Minibinder variants against the activation domain of vitamin B12 dependent methionine synthase

The binder covers a patch of helices and loops where charged side chains lie alongside phenylalanines and a proline. This surface belongs to the activation domain protein of vitamin B12 dependent methionine synthase from Peptoniphilaceae. Every structure and outcome here reflects a computed picture of the interface, not a laboratory measurement.

Target sequence: MMDFPAIHYMPDIPFEDFRRREIYRYLRLEGSEPDEETKADVEQNLRRLMETARIAKTAELRPVRREGNILHFGSFQTESRVLAENLKTSEYVVLFAITLGAAVDRLINKLTVLSKTDAFMTDACATEMLESYANDYCREIKEAAAPYDLTTHPRFSTGFADFGLEHQWPLIRTLKADKKIHIALTDGNMLIPTKTITAIMGLDKRR

Starting minibinder, 73 residues: GKEEVKKIAEYIEREWGVDLRKLTKQEIRELAYYVVRNSDEIDELFEEYAKDIGTVEEALDQLADDIIEYLKQ

Predicted structure:
Amino acid sequence: MMDFPAIHYMPDIPFEDFRRREIYRYLRLEGSEPDEETKADVEQNLRRLMETARIAKTAELRPVRREGNILHFGSFQTESRVLAENLKTSEYVVLFAITLGAAVDRLINKLTVLSKTDAFMTDACATEMLESYANDYCREIKEAAAPYDLTTHPRFSTGFADFGLEHQWPLIRTLKADKKIHIALTDGNMLIPTKTITAIMGLDKRR
Amino acid sequence: GKEEVKKIAEYIEREWGVDLRKLTKQEIRELAYYVVRNSDEIDELFEEYAKDIGTVEEALDQLADDIIEYLKQ
Repeated sequence: MMDFPAIHYMPDIPFEDFRRREIYRYLRLEGSEPDEETKADVEQNLRRLMETARIAKTAELRPVRREGNILHFGSFQTESRVLAENLKTSEYVVLFAITLGAAVDRLINKLTVLSKTDAFMTDACATEMLESYANDYCREIKEAAAPYDLTTHPRFSTGFADFGLEHQWPLIRTLKADKKIHIALTDGNMLIPTKTITAIMGLDKRR
Repeated sequence: GKEEVKKIAEYIEREWGVDLRKLTKQEIRELAYYVVRNSDEIDELFEEYAKDIGTVEEALDQLADDIIEYLKQ
């Protein structure tokens, strides 16, 4: 099996690189420039979040084999029409999970009692932080795959289209993410810590 | 406009490897949202497309309809 050392690398993202525009969208401030007080509040909450987050990731490279809408990633299989279409020319996938860690959940819970505004802002910042780490990870894989004549698709997250949330637990078990990075599902099928992504990214042989 | 719709649809089919004609409106709307959040180029096209449409949800709904119409040509 091909091995990319890069699949185990976690990008380091500077404070300045988090996308303030996306944070404002999560706060429902799109369409207009936030006032300076709001901008300052976002900056303060993002800085505190960075001090609190403990980013962790686990990932595996797997071959993909297709039987119609059934996809096999070694010992793990799933069924999804849209994912099968996404992966129709892919030879490999990276299965991965990224979390900001449980301390972020505790911070947001604490803030919900002390300041609902700060809790809401911190939640929005955390969502953007998680998305930025996922984006940068996928970009690193794309760059690392190029020397092997492989190109990548954008990541395909659980919960998208007909690749439903019922696929989260099988993916977590396959990655051993519960033991390696301490994520789990509640009885209601919710991720713990809540700021966690599980996803699949296809790799195609360049033609 | 029509230019943004065409570019977004072509990006999705090329980069994601999906045939949008095989997707429902809801799936197209969901995929467009993912693409806007994960591509600066598409985000800029979407912002121009959506500048007079109100909410992001309303703009994504209209974009999905416009993509479907574009694909009928």

Each design is compared with its parent, the best design so far.

1. Problem: Binder Tyr34, in helix 2, rests against target Phe160. Does Y34F undermine what the parent is predicted to do well? Solution: No, it builds on it, and Y34F is carried forward. Phe34 lies against target Pro154 and Arg155, while binder Arg37 loses a hydrogen bond to target Tyr26. Shedding the hydroxyl may let the ring settle more comfortably on this loop.

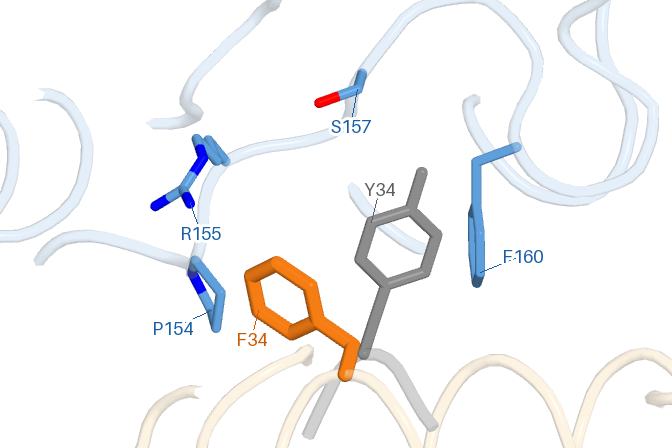
Y34F beside target Pro154, Arg155, Ser157 and Phe160, with the old side chain gray, the new one orange and target residues blue. These views use one predicted model apiece and draw its polar contacts as dashes; the text goes by what most predictions agree on, which may be fewer bonds.

2. Problem: Binder Val36, in helix 2, only grazes target Arg25. State whether V36Q is favourable or unfavourable for predicted binding. Solution: Strongly unfavourable, and the parent stays. The variant cannot be placed reliably on the target. So faint a contact does not explain this; perhaps valine supports the binder's own fold.

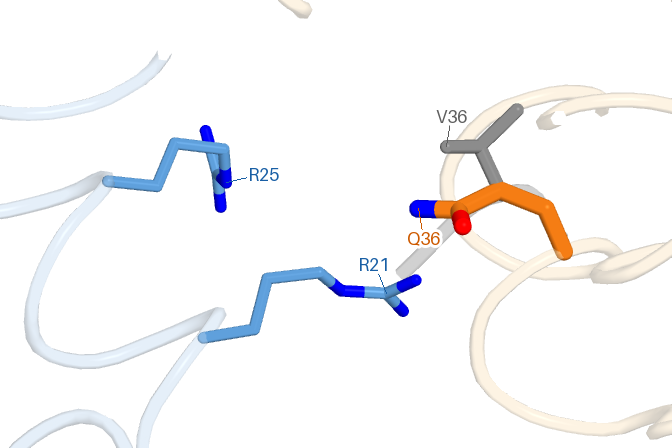
V36Q beside target Arg21 and Arg25.

3. Problem: Binder Leu31, in helix 2, touches target Phe160. Binder Asp43, in helix 3, forms salt bridges with target Arg21 and Arg25 but sits near the like charge of Glu22. Would swapping the parent for the L31I, D43Y variant improve our hit? Solution: Yes, a large predicted improvement, and both mutations are kept. Ile31 still meets Phe160, and Tyr43 leans on Arg21. Binder Asp40 gains a salt bridge to Arg21, while binder Glu27 approaches the similarly charged target Asp162. Better packing may be responsible, but this design alone cannot credit either mutation.

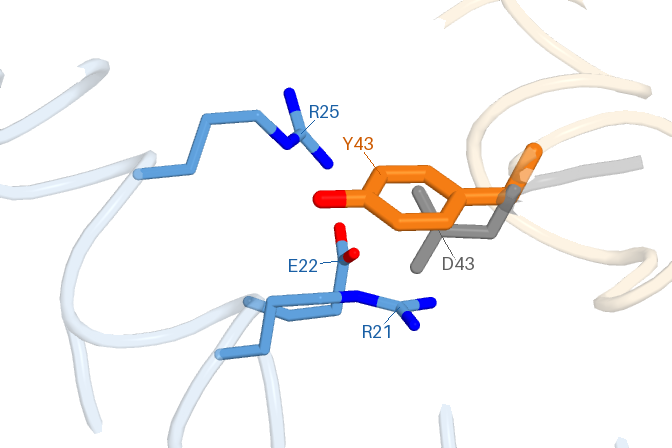
D43Y beside target Arg21, Glu22 and Arg25.

4. Problem: Binder Lys22, in the loop after helix 1, makes a backbone hydrogen bond to target Arg81 and a salt bridge with Glu85. Should K22H be avoided? Solution: Not necessarily; it is predicted to be neutral, and the parent stays. His22 keeps the backbone bond and both touches and hydrogen-bonds to Glu85, which may offset the lost salt bridge.

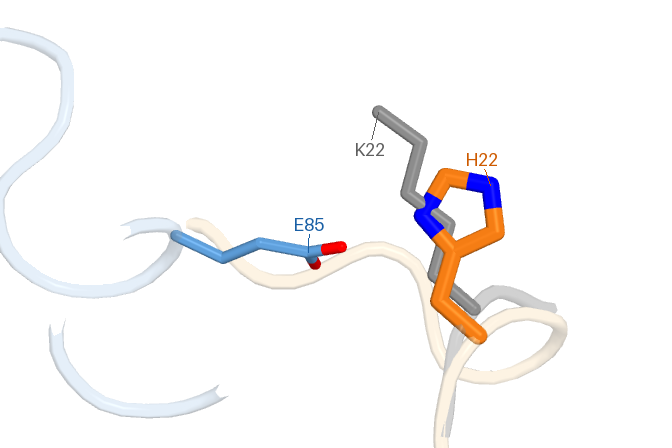
K22H beside target Glu85.

5. Problem: Binder Tyr43 leans on target Arg21. Does the reversal Y43D undermine the parent's modelled binding? Solution: No, it keeps pace, though the parent retains Tyr43. Asp43 again pairs with target Arg21 and Arg25, close to Glu22, and binder Glu47 replaces Asp40 in bridging to Arg21. Since undoing D43Y costs little, the gain in design 3 appears to come from L31I, whose branching may fit better against target Phe160.

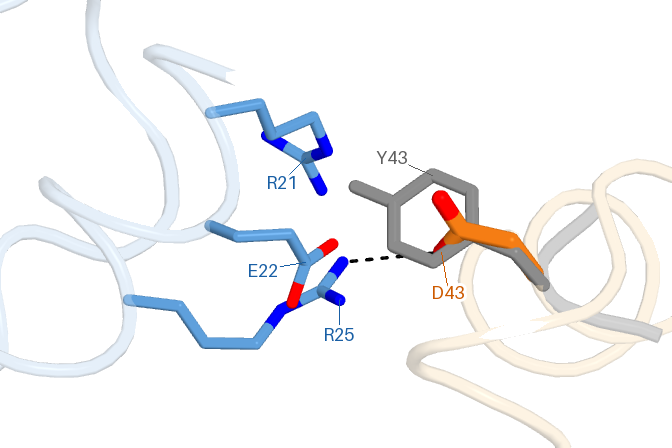
Y43D beside target Arg21, Glu22 and Arg25.

6. Problem: Binder Glu30, in helix 2, hydrogen-bonds to the backbone of target Ala161. State whether E30K is favourable or unfavourable for predicted binding. Solution: Unfavourable, so Glu30 stays. The binder adopts a different pose, with Lys30 just brushing target Met1. Lysine's side chain cannot accept a hydrogen bond as a carboxylate does, so the mutation probably removes a contact that helps position the helix.

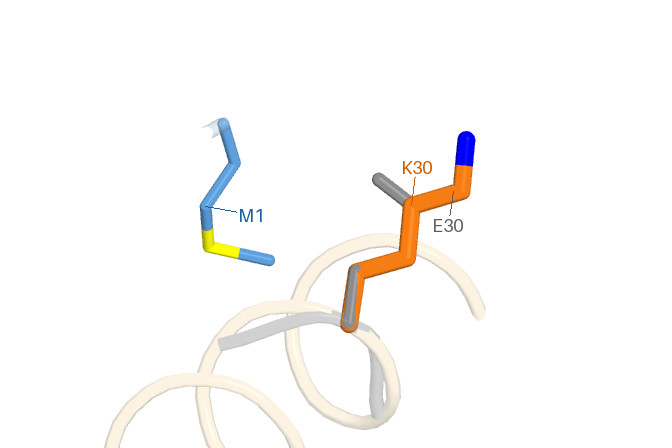
E30K beside target Met1, with the parent overlaid on the variant's pose.

7. Problem: Binder Lys22 pairs with target Glu85 and has a backbone bond to Arg81. Would swapping the parent for the K22N variant improve our hit? Solution: No, it is a lateral change in the prediction and is not kept. Asn22 makes the same contacts histidine does, while binder Glu27 slips off target Val82. A positive charge seems dispensable here when another polar group meets Glu85.

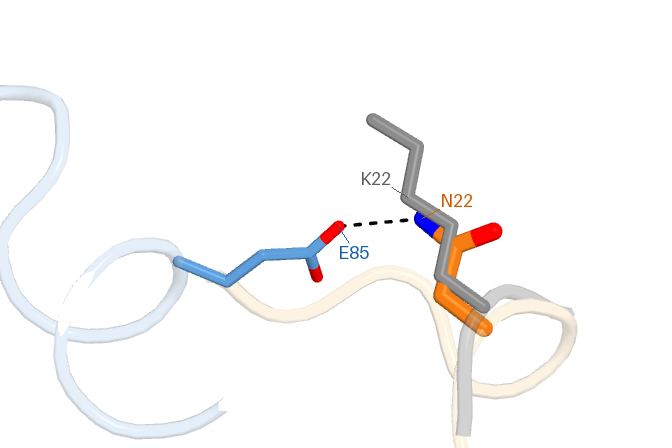
K22N beside target Glu85.

8. Problem: Binder Trp16, in helix 1, nestles against target Pro154, Phe156 and Phe160 and makes a backbone hydrogen bond to Asn86. Should W16S be avoided? Solution: Yes, predicted binding drops sharply, and Trp16 stays. No dependable bound arrangement emerges. Small, polar serine presumably cannot cover the hydrophobic patch that the indole ring buries.

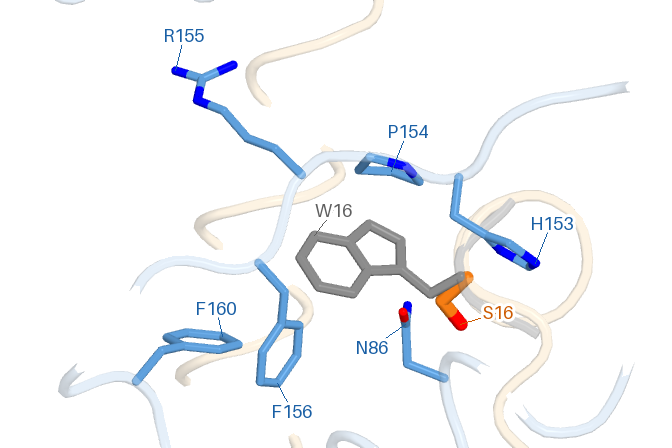
W16S beside target Asn86, His153, Pro154, Arg155, Phe156 and Phe160.

9. Problem: Binder Tyr33, in helix 2, skims target Arg25, and binder Glu57, in helix 4, forms a salt bridge with target Arg28. Do Y33F and E57F together undermine the parent's predicted binding? Solution: No, the design keeps pace, but neither mutation is kept. Phe33 settles against Arg25, while Phe57 finds no lasting partner on the target. The salt bridge may matter little, or the two effects may cancel.

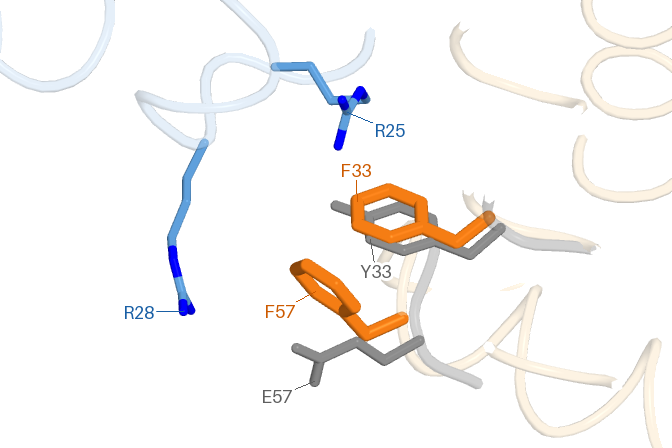
Y33F and E57F beside target Arg25 and Arg28.

10. Problem: Binder Val18, in the loop, touches target Glu85 and Asn86. Binder Arg37, in helix 2, has a backbone bond to target Arg19 and, in this parent, rests on and hydrogen-bonds to target Tyr26. State whether V18R with R37V is favourable or unfavourable for binding. Solution: Strongly unfavourable in the prediction, and both are dropped. The binder's placement becomes uncertain. Arginine may crowd the loop, or valine may fall short of Tyr26; the effects cannot be separated.

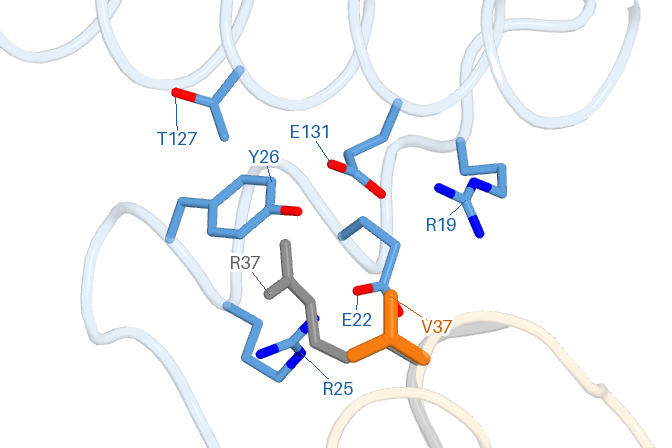
R37V overlaid on the parent's pose, beside target Arg19, Glu22, Arg25, Tyr26, Thr127 and Glu131.

11. Problem: Binder Gly17, in the loop, makes a backbone hydrogen bond to target Lys88, and binder Glu30 bonds to the backbone of target Ala161. Would swapping the parent for the G17Y, E30W variant improve our hit? Solution: No, a large predicted setback, so the parent stays. Tyr17 contacts target Asn86 and His153, and Trp30 covers target Phe160 and Ala161, but the old hydrogen bonds vanish. Binder Glu15 also loses its backbone bond to His153, and binder Phe34 leaves target Pro154. Either bulky ring could be displacing its neighbours.

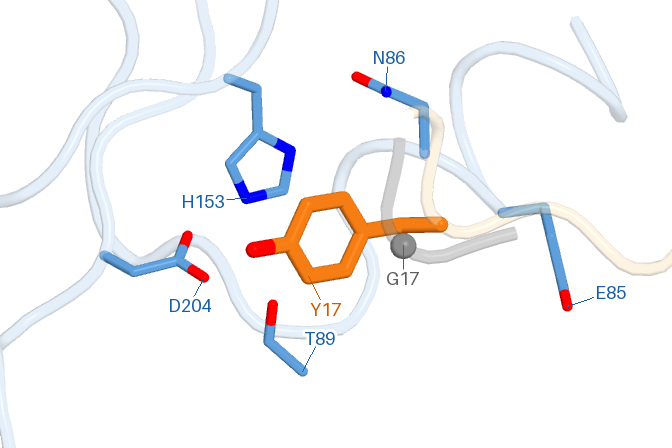
G17Y beside target Glu85, Asn86, Thr89, His153 and Asp204.

12. Problem: Binder Asp19, in the loop, lightly contacts target Glu85. Binder Glu27, in helix 2, forms a salt bridge with target Arg81, touches Val82 and Ala161, and lies near the like charge of Asp162. Should D19G with E27Q be avoided? Solution: Yes, expected binding falls steeply, and neither is kept. No convincing complex is predicted. Glycine may loosen the loop and glutamine cannot form the salt bridge, so either or both could be responsible.

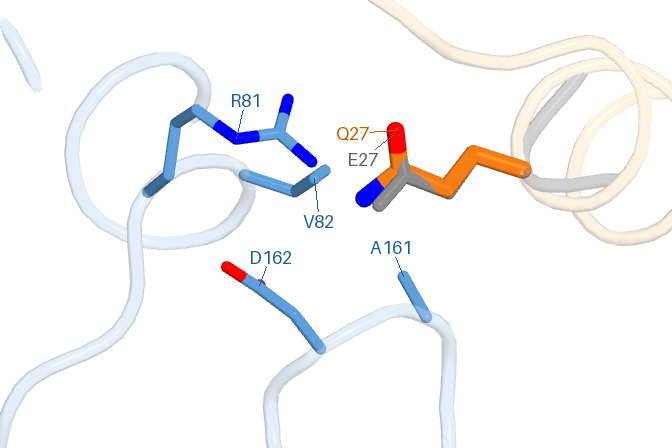
E27Q overlaid on the parent's pose, beside target Arg81, Val82, Ala161 and Asp162.

13. Problem: Binder Glu15, in helix 1, has a backbone hydrogen bond to target His153 and touches Pro154. Does E15S undermine what the parent is predicted to do well? Solution: No, it keeps pace, and the parent stays. Ser15 retains the backbone bond and binder Trp16 gains one to His153, while binder Phe34 loses touch with target Phe160. The main chain seems to matter more here than the side chain.

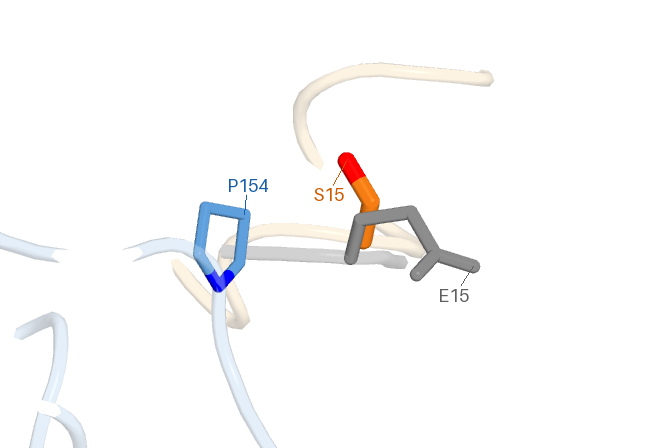
E15S beside target Pro154.

14. Problem: Binder Val18 sits against target Glu85 and Asn86. State whether V18I is favourable or unfavourable for predicted binding. Solution: Favourable, and this design becomes the parent. Ile18 keeps the same partners, binder Trp16 adds a backbone bond to target His153, and binder Lys22 now lies along Glu85. The extra carbon probably seats the loop more snugly.

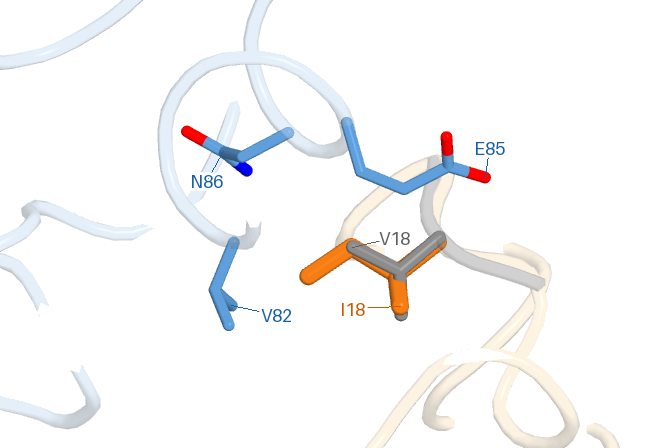
V18I beside target Val82, Glu85 and Asn86.

15. Problem: Binder Trp16 covers target Pro154, Phe156 and Phe160, with backbone bonds to Asn86 and His153. Would swapping the parent for the W16L variant improve our hit? Solution: No, a severe predicted setback, and Trp16 stays. The variant has no well-defined position on the target. Since leucine and serine both fare badly, the patch likely needs a broad aromatic ring rather than hydrophobicity alone.

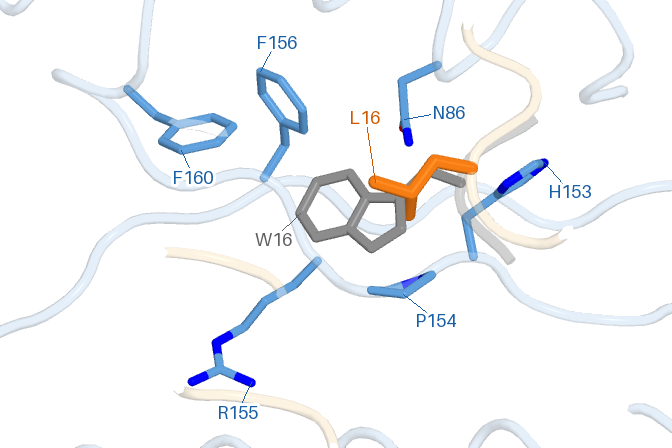
W16L beside target Asn86, His153, Pro154, Arg155, Phe156 and Phe160.

16. Problem: Binder Tyr43 rests on target Arg21, and binder Val56, in helix 4, on target Glu30. Should Y43Q with V56N be avoided? Solution: Not necessarily; the pair is predicted to be neutral and is not kept. Gln43 makes no consistent target contact, and Asn56 only brushes target Arg25 and Glu30. Binder Arg37 gains a salt bridge with target Glu22, binder Leu23 leaves target Val82, and binder Glu27 moves away from target Asp162. Both mutated positions seem peripheral, though gains and losses may balance.

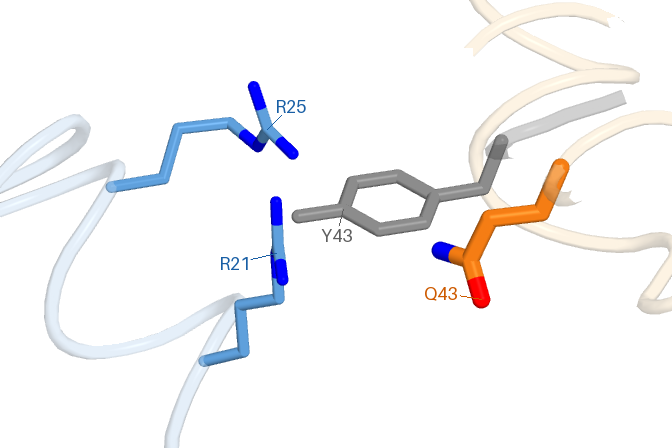
Y43Q beside target Arg21 and Arg25.

The best overall is design 14, which carries V18I, L31I, Y34F and D43Y. It ranks far above the start in predicted binding, and its interface is modelled with confidence.

Final sequence: GKEEVKKIAEYIEREWGIDLRKLTKQEIREIAYFVVRNSDEIYELFEEYAKDIGTVEEALDQLADDIIEYLKQ

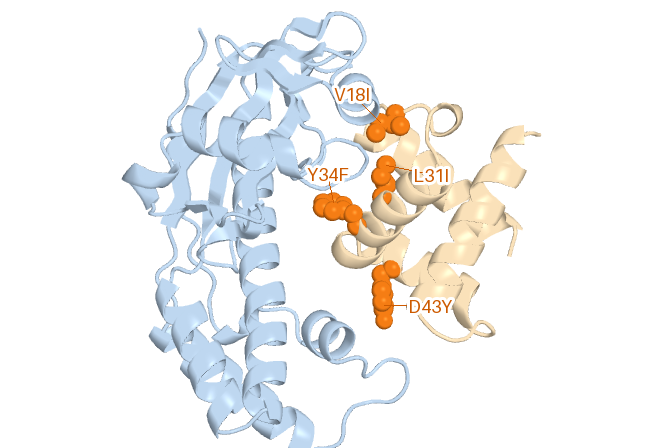
The whole final complex, with the target pale blue, the binder pale orange and side chains that differ from the start as orange spheres.

The predictions favour a binder that fits closely around target Pro154, Phe156 and Phe160, using tryptophan at binder position 16, isoleucine at 31 and phenylalanine at 34. They also prefer isoleucine to valine at 18, against target Glu85 and Asn86, and glutamate to lysine at 30, facing the backbone of target Ala161. Binder positions 15, 22 and 43 tolerate the alternatives tried, as do 33, 56 and 57, although those are changed only in pairs.

On the same computed evidence, avoid shrinking binder Trp16, reversing the charge of binder Glu30 or putting glutamine in place of Val36. It is also prudent to keep the binder's Gly17, Asp19, Glu27 and Arg37, and to avoid arginine at 18 and tryptophan at 30, bearing in mind that these warnings come from double mutations.